User: The target is a DUF2299 domain-containing protein from a Sulfolobales archaeon.

Target sequence: MASDAEVVNWFVELGMKVEKVTSGNYYFHITIGPPVGEGLKVSVLRKTPSSKYYVIAVNLDLPEDKLKERPELLTELKLDLLRMNVEFVFMPPDQEVPRTVQIAKLAFLDGLTSNEMLNLVTLVKNAAYLVLTRIYG

Starting binder: SLPDEFVLYASILDAEGRLLDRRLRVRKVGASEDGETYVYKVPEDGLYVRLIPISPGLYSQRFFPTRAAAEQ

In silico complex, binder last:
Amino acid sequence: MASDAEVVNWFVELGMKVEKVTSGNYYFHITIGPPVGEGLKVSVLRKTPSSKYYVIAVNLDLPEDKLKERPELLTELKLDLLRMNVEFVFMPPDQEVPRTVQIAKLAFLDGLTSNEMLNLVTLVKNAAYLVLTRIYG
Amino acid sequence: SLPDEFVLYASILDAEGRLLDRRLRVRKVGASEDGETYVYKVPEDGLYVRLIPISPGLYSQRFFPTRAAAEQ
């Protein structure tokens, strides 16, 4: 069973930018960014010392004007995320023009490998980029 | 911990691949010993949903036809 330090090392060894998050109340929280330049950062966290899974998540702010301009966009985004098999929530809920989306996946500690963690981080990152591409592309 | 009853927001695909946004009234029927996993009954559908809280309003959601399946 991988430790938090081993998970950090998996991404450091790939050359990713790994930063500790100190502003929250999670037991373990890092962000993982691209090796060079600026780009999307993905959170990997455990809520408590006894948590049996990592949360892998991205939060995106949504441009109100783009969602208003294209009424079908929200439905298209939800369909994309459903087809990618990620967890997501648009906030505020039950609204035509939400302000944010959180995209997430769980990584259970039991049997977790570096390849599995990398695949899940990549999945969440790709889902977030798909959202951005639909909005801005 | 999650409340005994609440409204769960679920986005799903129907049989034709269309988006169906649901507001499901759910009633807790079980929780794991560690308090990380919950099972709720969905009375309207006759289903059960296993919930793992991720963040406020966001859950890993898996639907099951029976309580026993949802508790595995």
């Amino acid at each position: 069973m991988a430790s938090d330090a081993e998970v950090v090392n998996w991404f450091v060894e790939l050359g990713m930018k790994v930063e500790k998050v100190t502003s929250g109340n999670y037991y373990f929280h890092i962000t993982i960014g691209p090796p060079v330049g600026e780009g999307l950062k993905v959170s990997v966290l455990r809520k408590t010392p006894s948590s049996k899974y990592y949360v892998i998540a991205v939060n995106l702010d949504l441009p109100e004007d783009k969602l208003k301009e294209r009424p079908e966009l929200l439905t298209e985004l939800k369909l994309d995320l459903l087809r990618m098999n990620v967890e997501f929530v648009f906030m505020p809920p039950d609204q035509e023009v939400p302000r944010t989306v959180q995209i997430a996946k769980l990584a259970f500690l039991d049997g977790l490998t570096s390849n599995e963690m990398l695949n899940l981080v990549t999945l969440v990152k790709n889902a977030a980029y798909l959202v951005l591409t639909r909005i801005y592309g | 911990s999650l409340p005994d009853e609440f409204v769960l927001y679920a986005s799903i695909l129907d049989a034709e691949g269309r988006l169906l946004d649901r507001r499901l009234r759910v009633r807790k029927v079980g929780a794991s010993e560690d308090g990380e996993t919950y099972v709720y009954k969905v009375p309207e559908d006759g289903l059960y949903v296993r919930l793992i809280p991720i963040s406020p309003g966001l859950y890993s959601q898996r639907f099951f036809p029976t309580r026993a399946a949802a508790e595995q």

All structures and effects here come from computation, not experiment.

Is it true that the binder swaps Arg22Glu, Arg27Thr and Leu58Phe leave predicted binding unaffected?

Model: No, predicted binding rises, making this the best design so far. Leu58, on a binder strand, lies against target Glu87, Phe88, Val89 and Gln102. The larger phenylalanine keeps those contacts and reaches Ala104. Binder Ser60 gains a hydrogen bond to target Glu87, while binder Ile54 loses target Val55. Positions 22 and 27 make no lasting contact, so the ring is the likeliest contributor, though it is not tested alone.

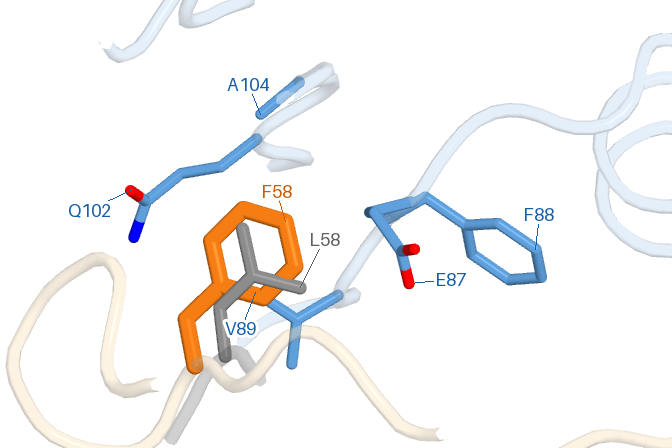
Leu58Phe beside target Glu87, Phe88, Val89, Gln102 and Ala104, with the old side chain gray, the new orange and the target blue. The close-ups each come from a single predicted structure, whose polar contacts are dashed; only those that persist from model to model count as bonds in the text.

User: True or false: Ile12Val, Glu36Pro, Ile52Leu and Ser55Glu boost predicted affinity.

Model: False; it falls sharply, and no reliable complex emerges. Proline cannot reproduce the hydrogen bond from the binder's loop residue Glu36 to target Ser51. The swaps may also disturb Ser55's bond to target Gln102 and Ile52's fit against target Tyr53, Leu106 and Phe108.

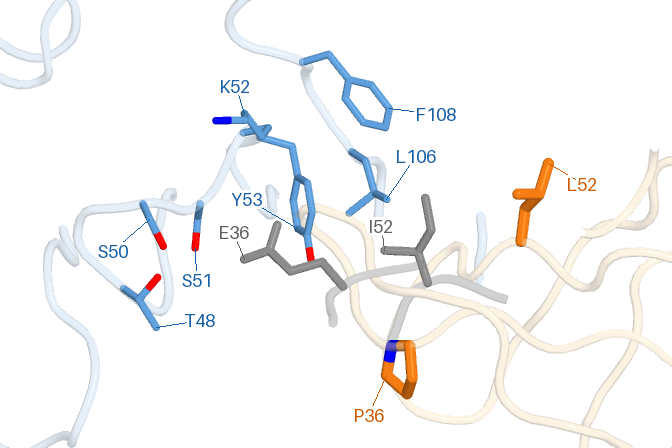
Glu36Pro and Ile52Leu on the earlier pose, near target Ser51, Tyr53, Leu106 and Phe108.

User: Is the Tyr9Ile, Glu36Tyr, Pro53Trp, Phe58Lys variant predicted to bind less well than the best design so far?

Model: Yes, far less well, with no dependable placement. Lysine puts a charge where Phe58 covers the target's strands, and isoleucine removes the Tyr9 ring resting on target Pro93 and Asp94. Either could be costly.

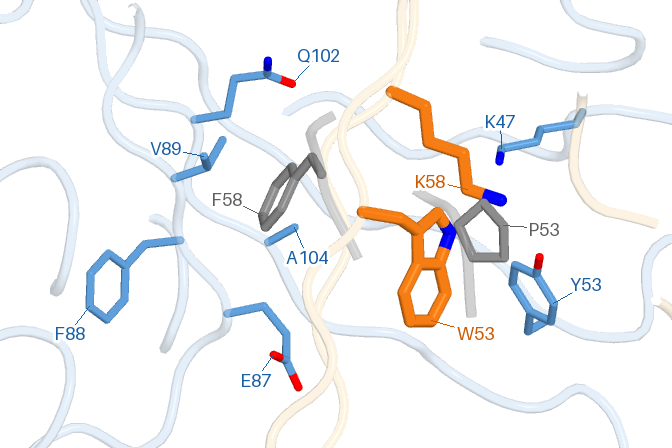
Phe58Lys and Pro53Trp on the earlier pose, near target Lys47, Glu87 and Val89.

User: Is predicted binding better with Leu13Lys, Leu19Ile and Asp21Gly?

Model: No, much worse. Lys13 still touches Leu82 on the target's helix but sits near target Arg83, where like charges probably repel. Glycine removes Asp21's salt bridge to target Lys78, and Ile19 trades target Thr75 for Leu82.

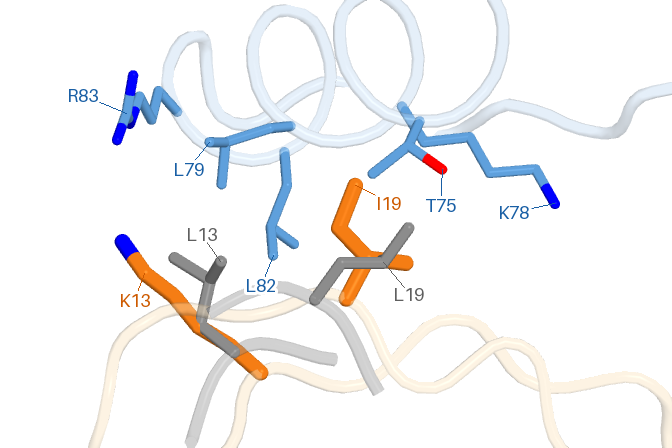
Leu19Ile and Leu13Lys beside target Thr75, Lys78, Leu79, Leu82 and Arg83.

User: Do Leu19Phe, Asp34His and Pro53Val undermine the predicted binding?

Model: Yes, severely, leaving the pose uncertain. Leu19 nestles against target Thr75, Lys78 and Leu79, where a ring may fit poorly. Replacing Pro53 could reshape the backbone that hydrogen-bonds to target Lys47.

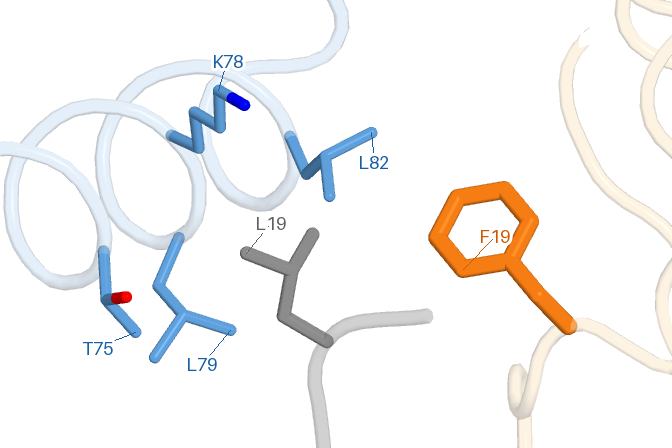
Leu19Phe on the earlier pose, beside target Thr75, Lys78, Leu79 and Leu82.

User: With Asp21Lys, Asp34Glu and Ile54Val, is the binder expected to hold on as well as before?

Model: No, far less well, and its placement is unreliable. Lys21 replaces the negative partner of target Lys78 with a positive charge. Valine also shortens the side chain that meets target Glu87, Ala104 and Leu106.

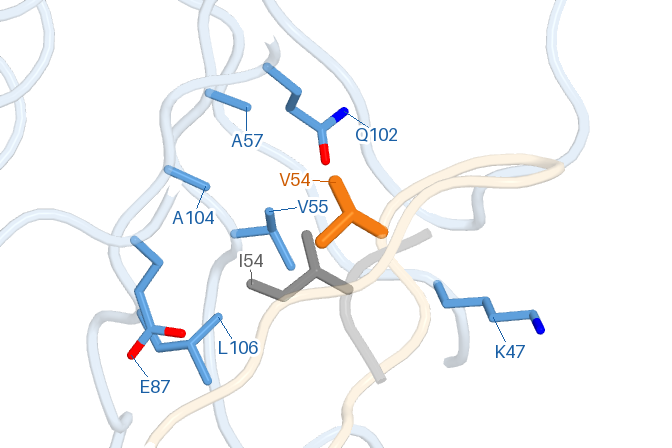
Ile54Val near target Lys47, Glu87, Ala104 and Leu106.

User: Is it true that Arg23Tyr, Glu36Tyr, Phe58Arg and Tyr59Phe leave modelled binding unchanged?

Model: No, it drops steeply, with no convincing complex. Tyrosine cannot supply Arg23's salt bridge to target Asp94. Arg58 might seem suited to target Glu87, but probably replaces the ring's packing on Val89 and Ala104 poorly.

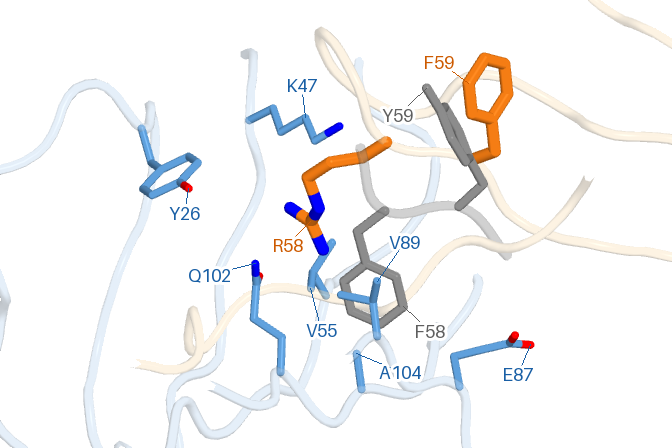
Phe58Arg and Tyr59Phe on the earlier pose, near target Glu87, Val89 and Ala104.

User: True or false: Leu13Ala, Gly17Gln and Phe58Gln raise computed affinity.

Model: False; it plunges, and the pose is unresolved. Alanine offers target Leu82 much less surface than Leu13 does, and glutamine makes position 58 polar. Both plausibly weaken hydrophobic packing.

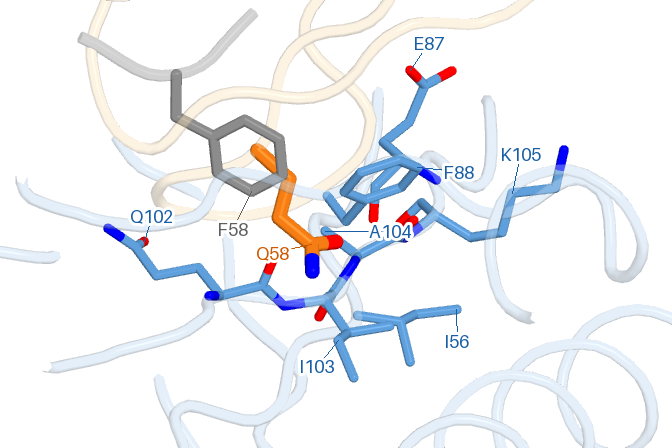
Phe58Gln on the earlier pose, near target Glu87, Phe88, Gln102 and Ala104.

User: Is the Leu13His, Glu36Tyr, Pro53Val, Phe58Met variant expected to bind less well?

Model: Yes, much less well, without a trustworthy pose. Methionine keeps position 58 hydrophobic but lacks the flat ring, and histidine brings polarity to target Leu82. Glu36's carboxylate, which bonds to target Ser51, also goes, so the cause is unclear.

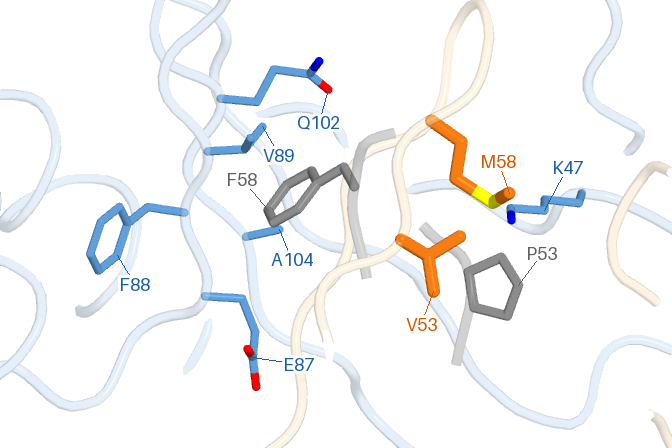
Phe58Met and Pro53Val on the earlier pose, near target Lys47, Glu87 and Val89.

User: Do Tyr9Phe, Gly17Arg and Phe58Trp give better predicted binding?

Model: No, far worse. Trp58 keeps target Val89, Gln102 and Ala104 but loses Glu87 and Phe88, suggesting that it is too bulky to sit as phenylalanine does. Phe9 loses target Pro93, Arg17 approaches the like-charged target Arg83, and binder Ile54 loses its backbone bond to target Lys47.

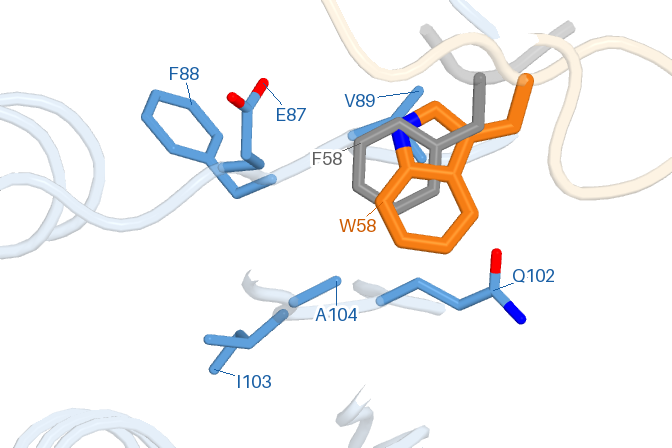
Phe58Trp beside target Glu87, Phe88, Val89, Gln102 and Ala104.

User: Do Leu19Phe, Ile52Leu and Phe58Glu undermine the modelled binding?

Model: Yes, heavily, and no clear binding position remains. Glu58 would bring a negative charge beside target Glu87 while giving up the ring's packing. The other swaps reshape hydrophobic contacts with the target's helix and strands.

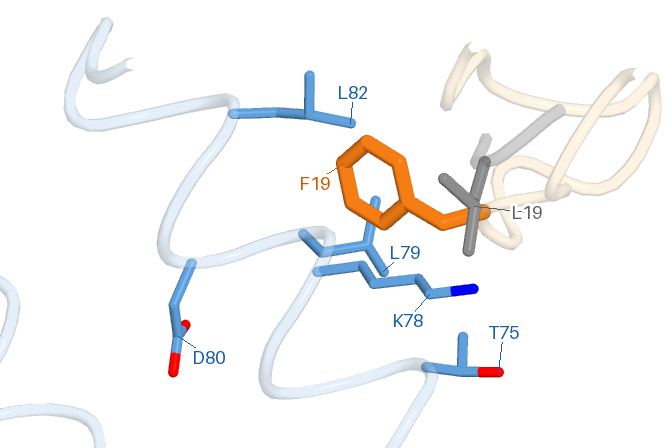
Leu19Phe on the earlier pose, near target Thr75, Lys78 and Leu79.

User: Is the Leu13Met, Leu19Tyr, Ser55Leu variant predicted to hold on as well as before?

Model: No, far less well, with an uncertain pose. Both leucines facing the target's helix change shape, which may spoil their fit. Leucine's side chain also cannot hydrogen-bond to target Gln102 in place of Ser55.

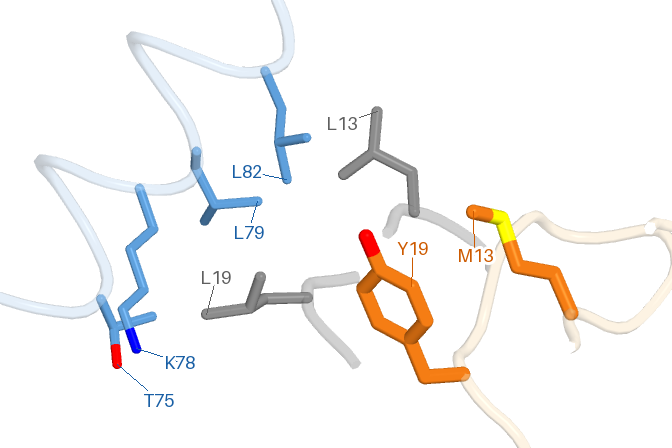
Leu19Tyr and Leu13Met on the earlier pose, beside target Thr75, Lys78, Leu79 and Leu82.

User: Is it true that Ser11Arg, Gly57Pro and Tyr59Arg leave expected binding unaffected?

Model: No, it falls a long way, and the complex is doubtful. Little Ser11 sits against target Phe88, where arginine may lack room. Gly57 only grazes target Val89 and Met91, but proline could distort the binder's loop just before Phe58.

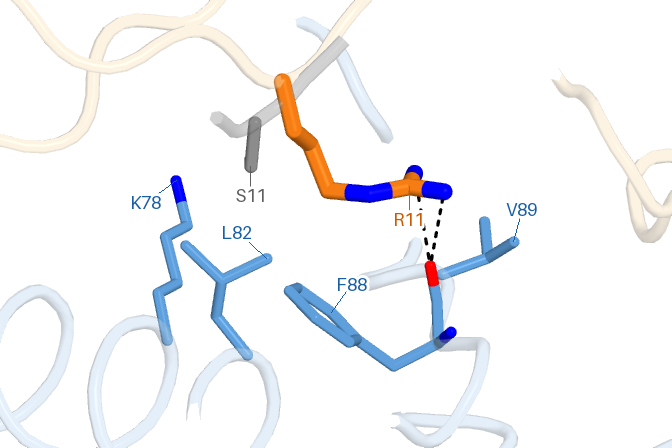
Ser11Arg near target Lys78, Leu82, Phe88 and Val89.

User: True or false: Leu19Phe, Glu36His, Ile54Val and Tyr59His boost modelled affinity.

Model: False; it drops sharply, with no credible pose. Leu19Phe again puts a ring against the target's helix, and Ile54Val trims the side chain facing target Ala104 and Leu106. Both recur in weaker variants, but always alongside other swaps.

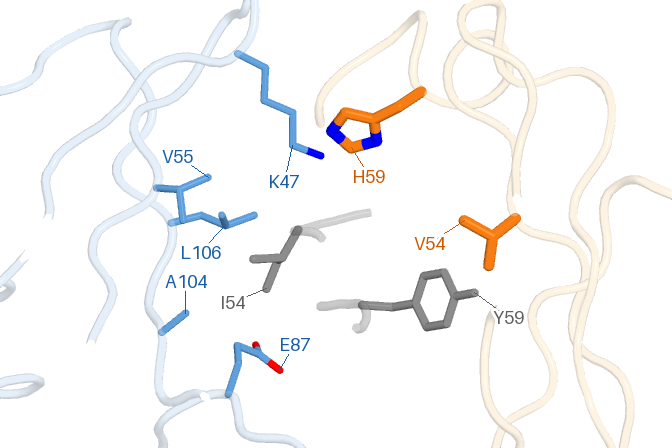
Ile54Val and Tyr59His on the earlier pose, near target Glu87, Ala104 and Leu106.

User: Is the Val7Ile, Ile12Thr, Gly30Ser, Gln61Tyr variant predicted to bind less well?

Model: No, it is predicted to bind better and becomes the best design so far. The contacts do not explain why. Positions 7 and 30 have no lasting target contact, while 12 and 61 only brush target Leu82 and Glu87, before and after. Binder Arg23 even loses its salt bridge to target Asp94, and binder Ile54 its backbone bond to target Lys47. The new residues generally suit strands, so they may steady the binder's fold.

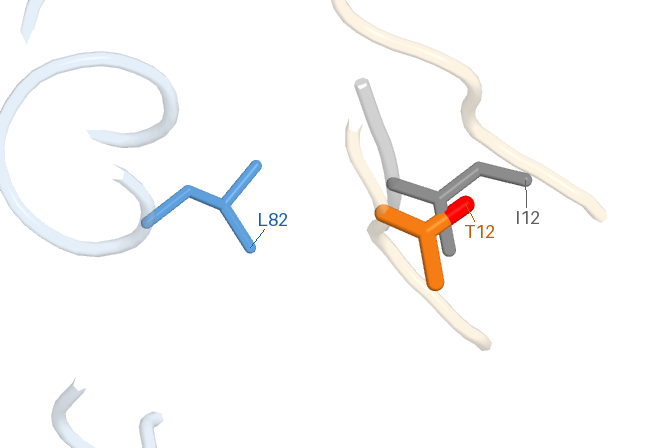
Ile12Thr beside target Leu82.

User: Is binding expected to improve with Thr12Ile, Glu16Asp and Gly35Glu?

Model: No, it becomes far worse, with no reliable placement. Ile12 is present in the earlier best designs, and loop positions 16 and 35 have no lasting target contact, so contacts offer little explanation. Losing glycine's flexibility beside binder Glu36 might matter.

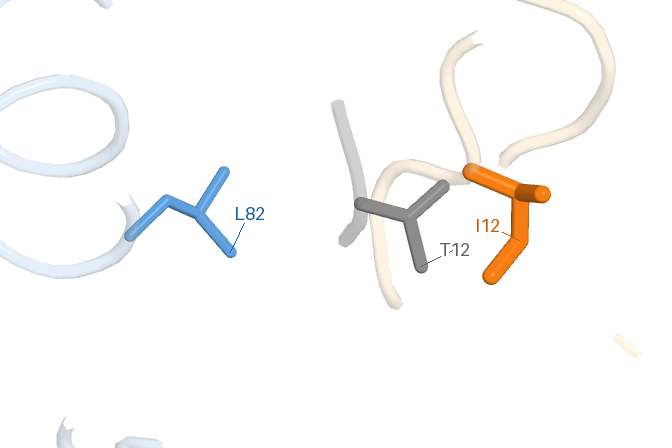
Thr12Ile on the earlier pose, beside target Leu82.

User: Do Thr12Ile, Val26Ile, Gly35Glu and Pro56Glu undermine predicted binding?

Model: Yes, greatly. None of the new residues makes a lasting target contact, but the interface shifts. Binder Glu36 loses its bond to target Ser51, binder Leu19 loses target Leu79, and binder Pro53's backbone bond moves from target Lys47 to target Tyr53. Altered loop shapes could be responsible.

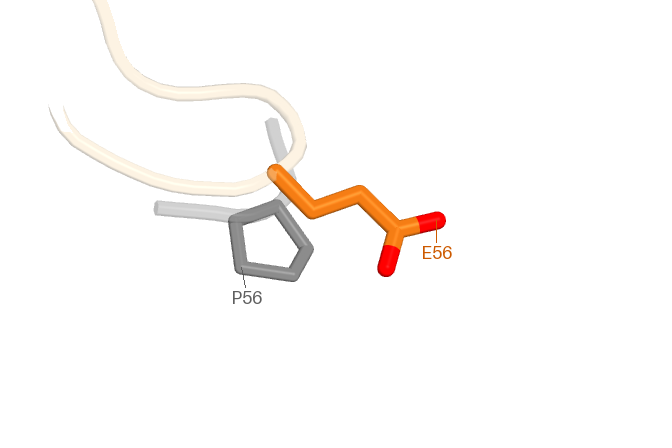
Pro56Glu, with no target residue close enough to draw.

User: Is the Leu13Gly, Leu19Lys, Gly57Gln variant expected to hold on as well as before?

Model: No, much less well. Gly13 only skims target Leu82, and Lys19 loses Leu19's contacts with the target's helix. Gln57 now rests on target Met91 and binder Leu20 on target Leu79, but these apparently cannot compensate.

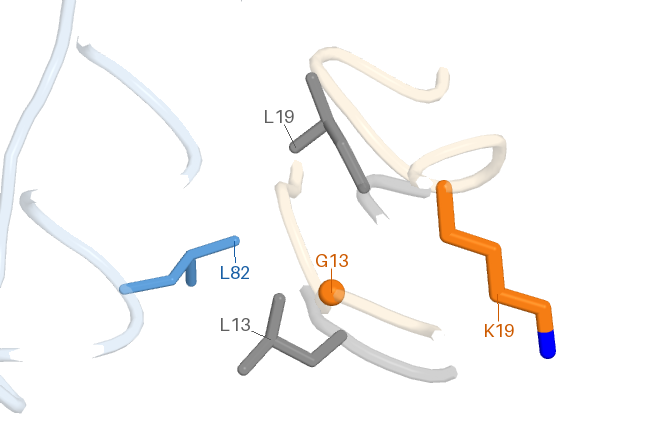
Leu19Lys and Leu13Gly near target Leu82, with the old binder laid onto the new pose.

User: Which design is best overall?

Model: The one carrying Arg22Glu, Arg27Thr and Leu58Phe plus Val7Ile, Ile12Thr, Gly30Ser and Gln61Tyr. It is predicted to bind far better than the starting binder, with a confidently modelled interface.

Final sequence: SLPDEFILYASTLDAEGRLLDERLRVTKVSASEDGETYVYKVPEDGLYVRLIPISPGFYSYRFFPTRAAAEQ

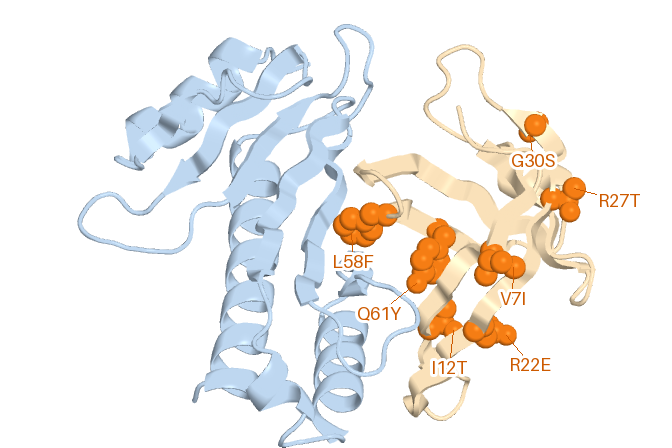
The final complex, with the target pale blue, the binder pale orange and side chains that differ from the start as orange spheres.

User: What does this target want from a binder?

Model: The predictions favor hydrophobic packing on two surfaces. On the target's strands, binder Phe58 covers Glu87 through Val89, Gln102 and Ala104, supported by binder Ile52 and Ile54. On the target's helix, binder Leu13 and Leu19 cover Thr75, Lys78, Leu79 and Leu82.

Around these, they favor an acidic residue at binder position 21 for target Lys78, a small one at 11 against target Phe88, and tyrosine at 9 against target Pro93 and Asp94. Binder Glu36, Ser55, Ser60 and the Pro53 backbone supply hydrogen bonds to target Ser51, Gln102, Glu87 and Lys47, respectively.

Since no swap is tested alone, the cautions are inferences. The predictions argue against charged, polar or oversized residues at 58, rings or lysine at 19, shrinking Leu13, placing positive charge near target Arg83, and replacing the glycines and prolines in the binder's loops near the interface.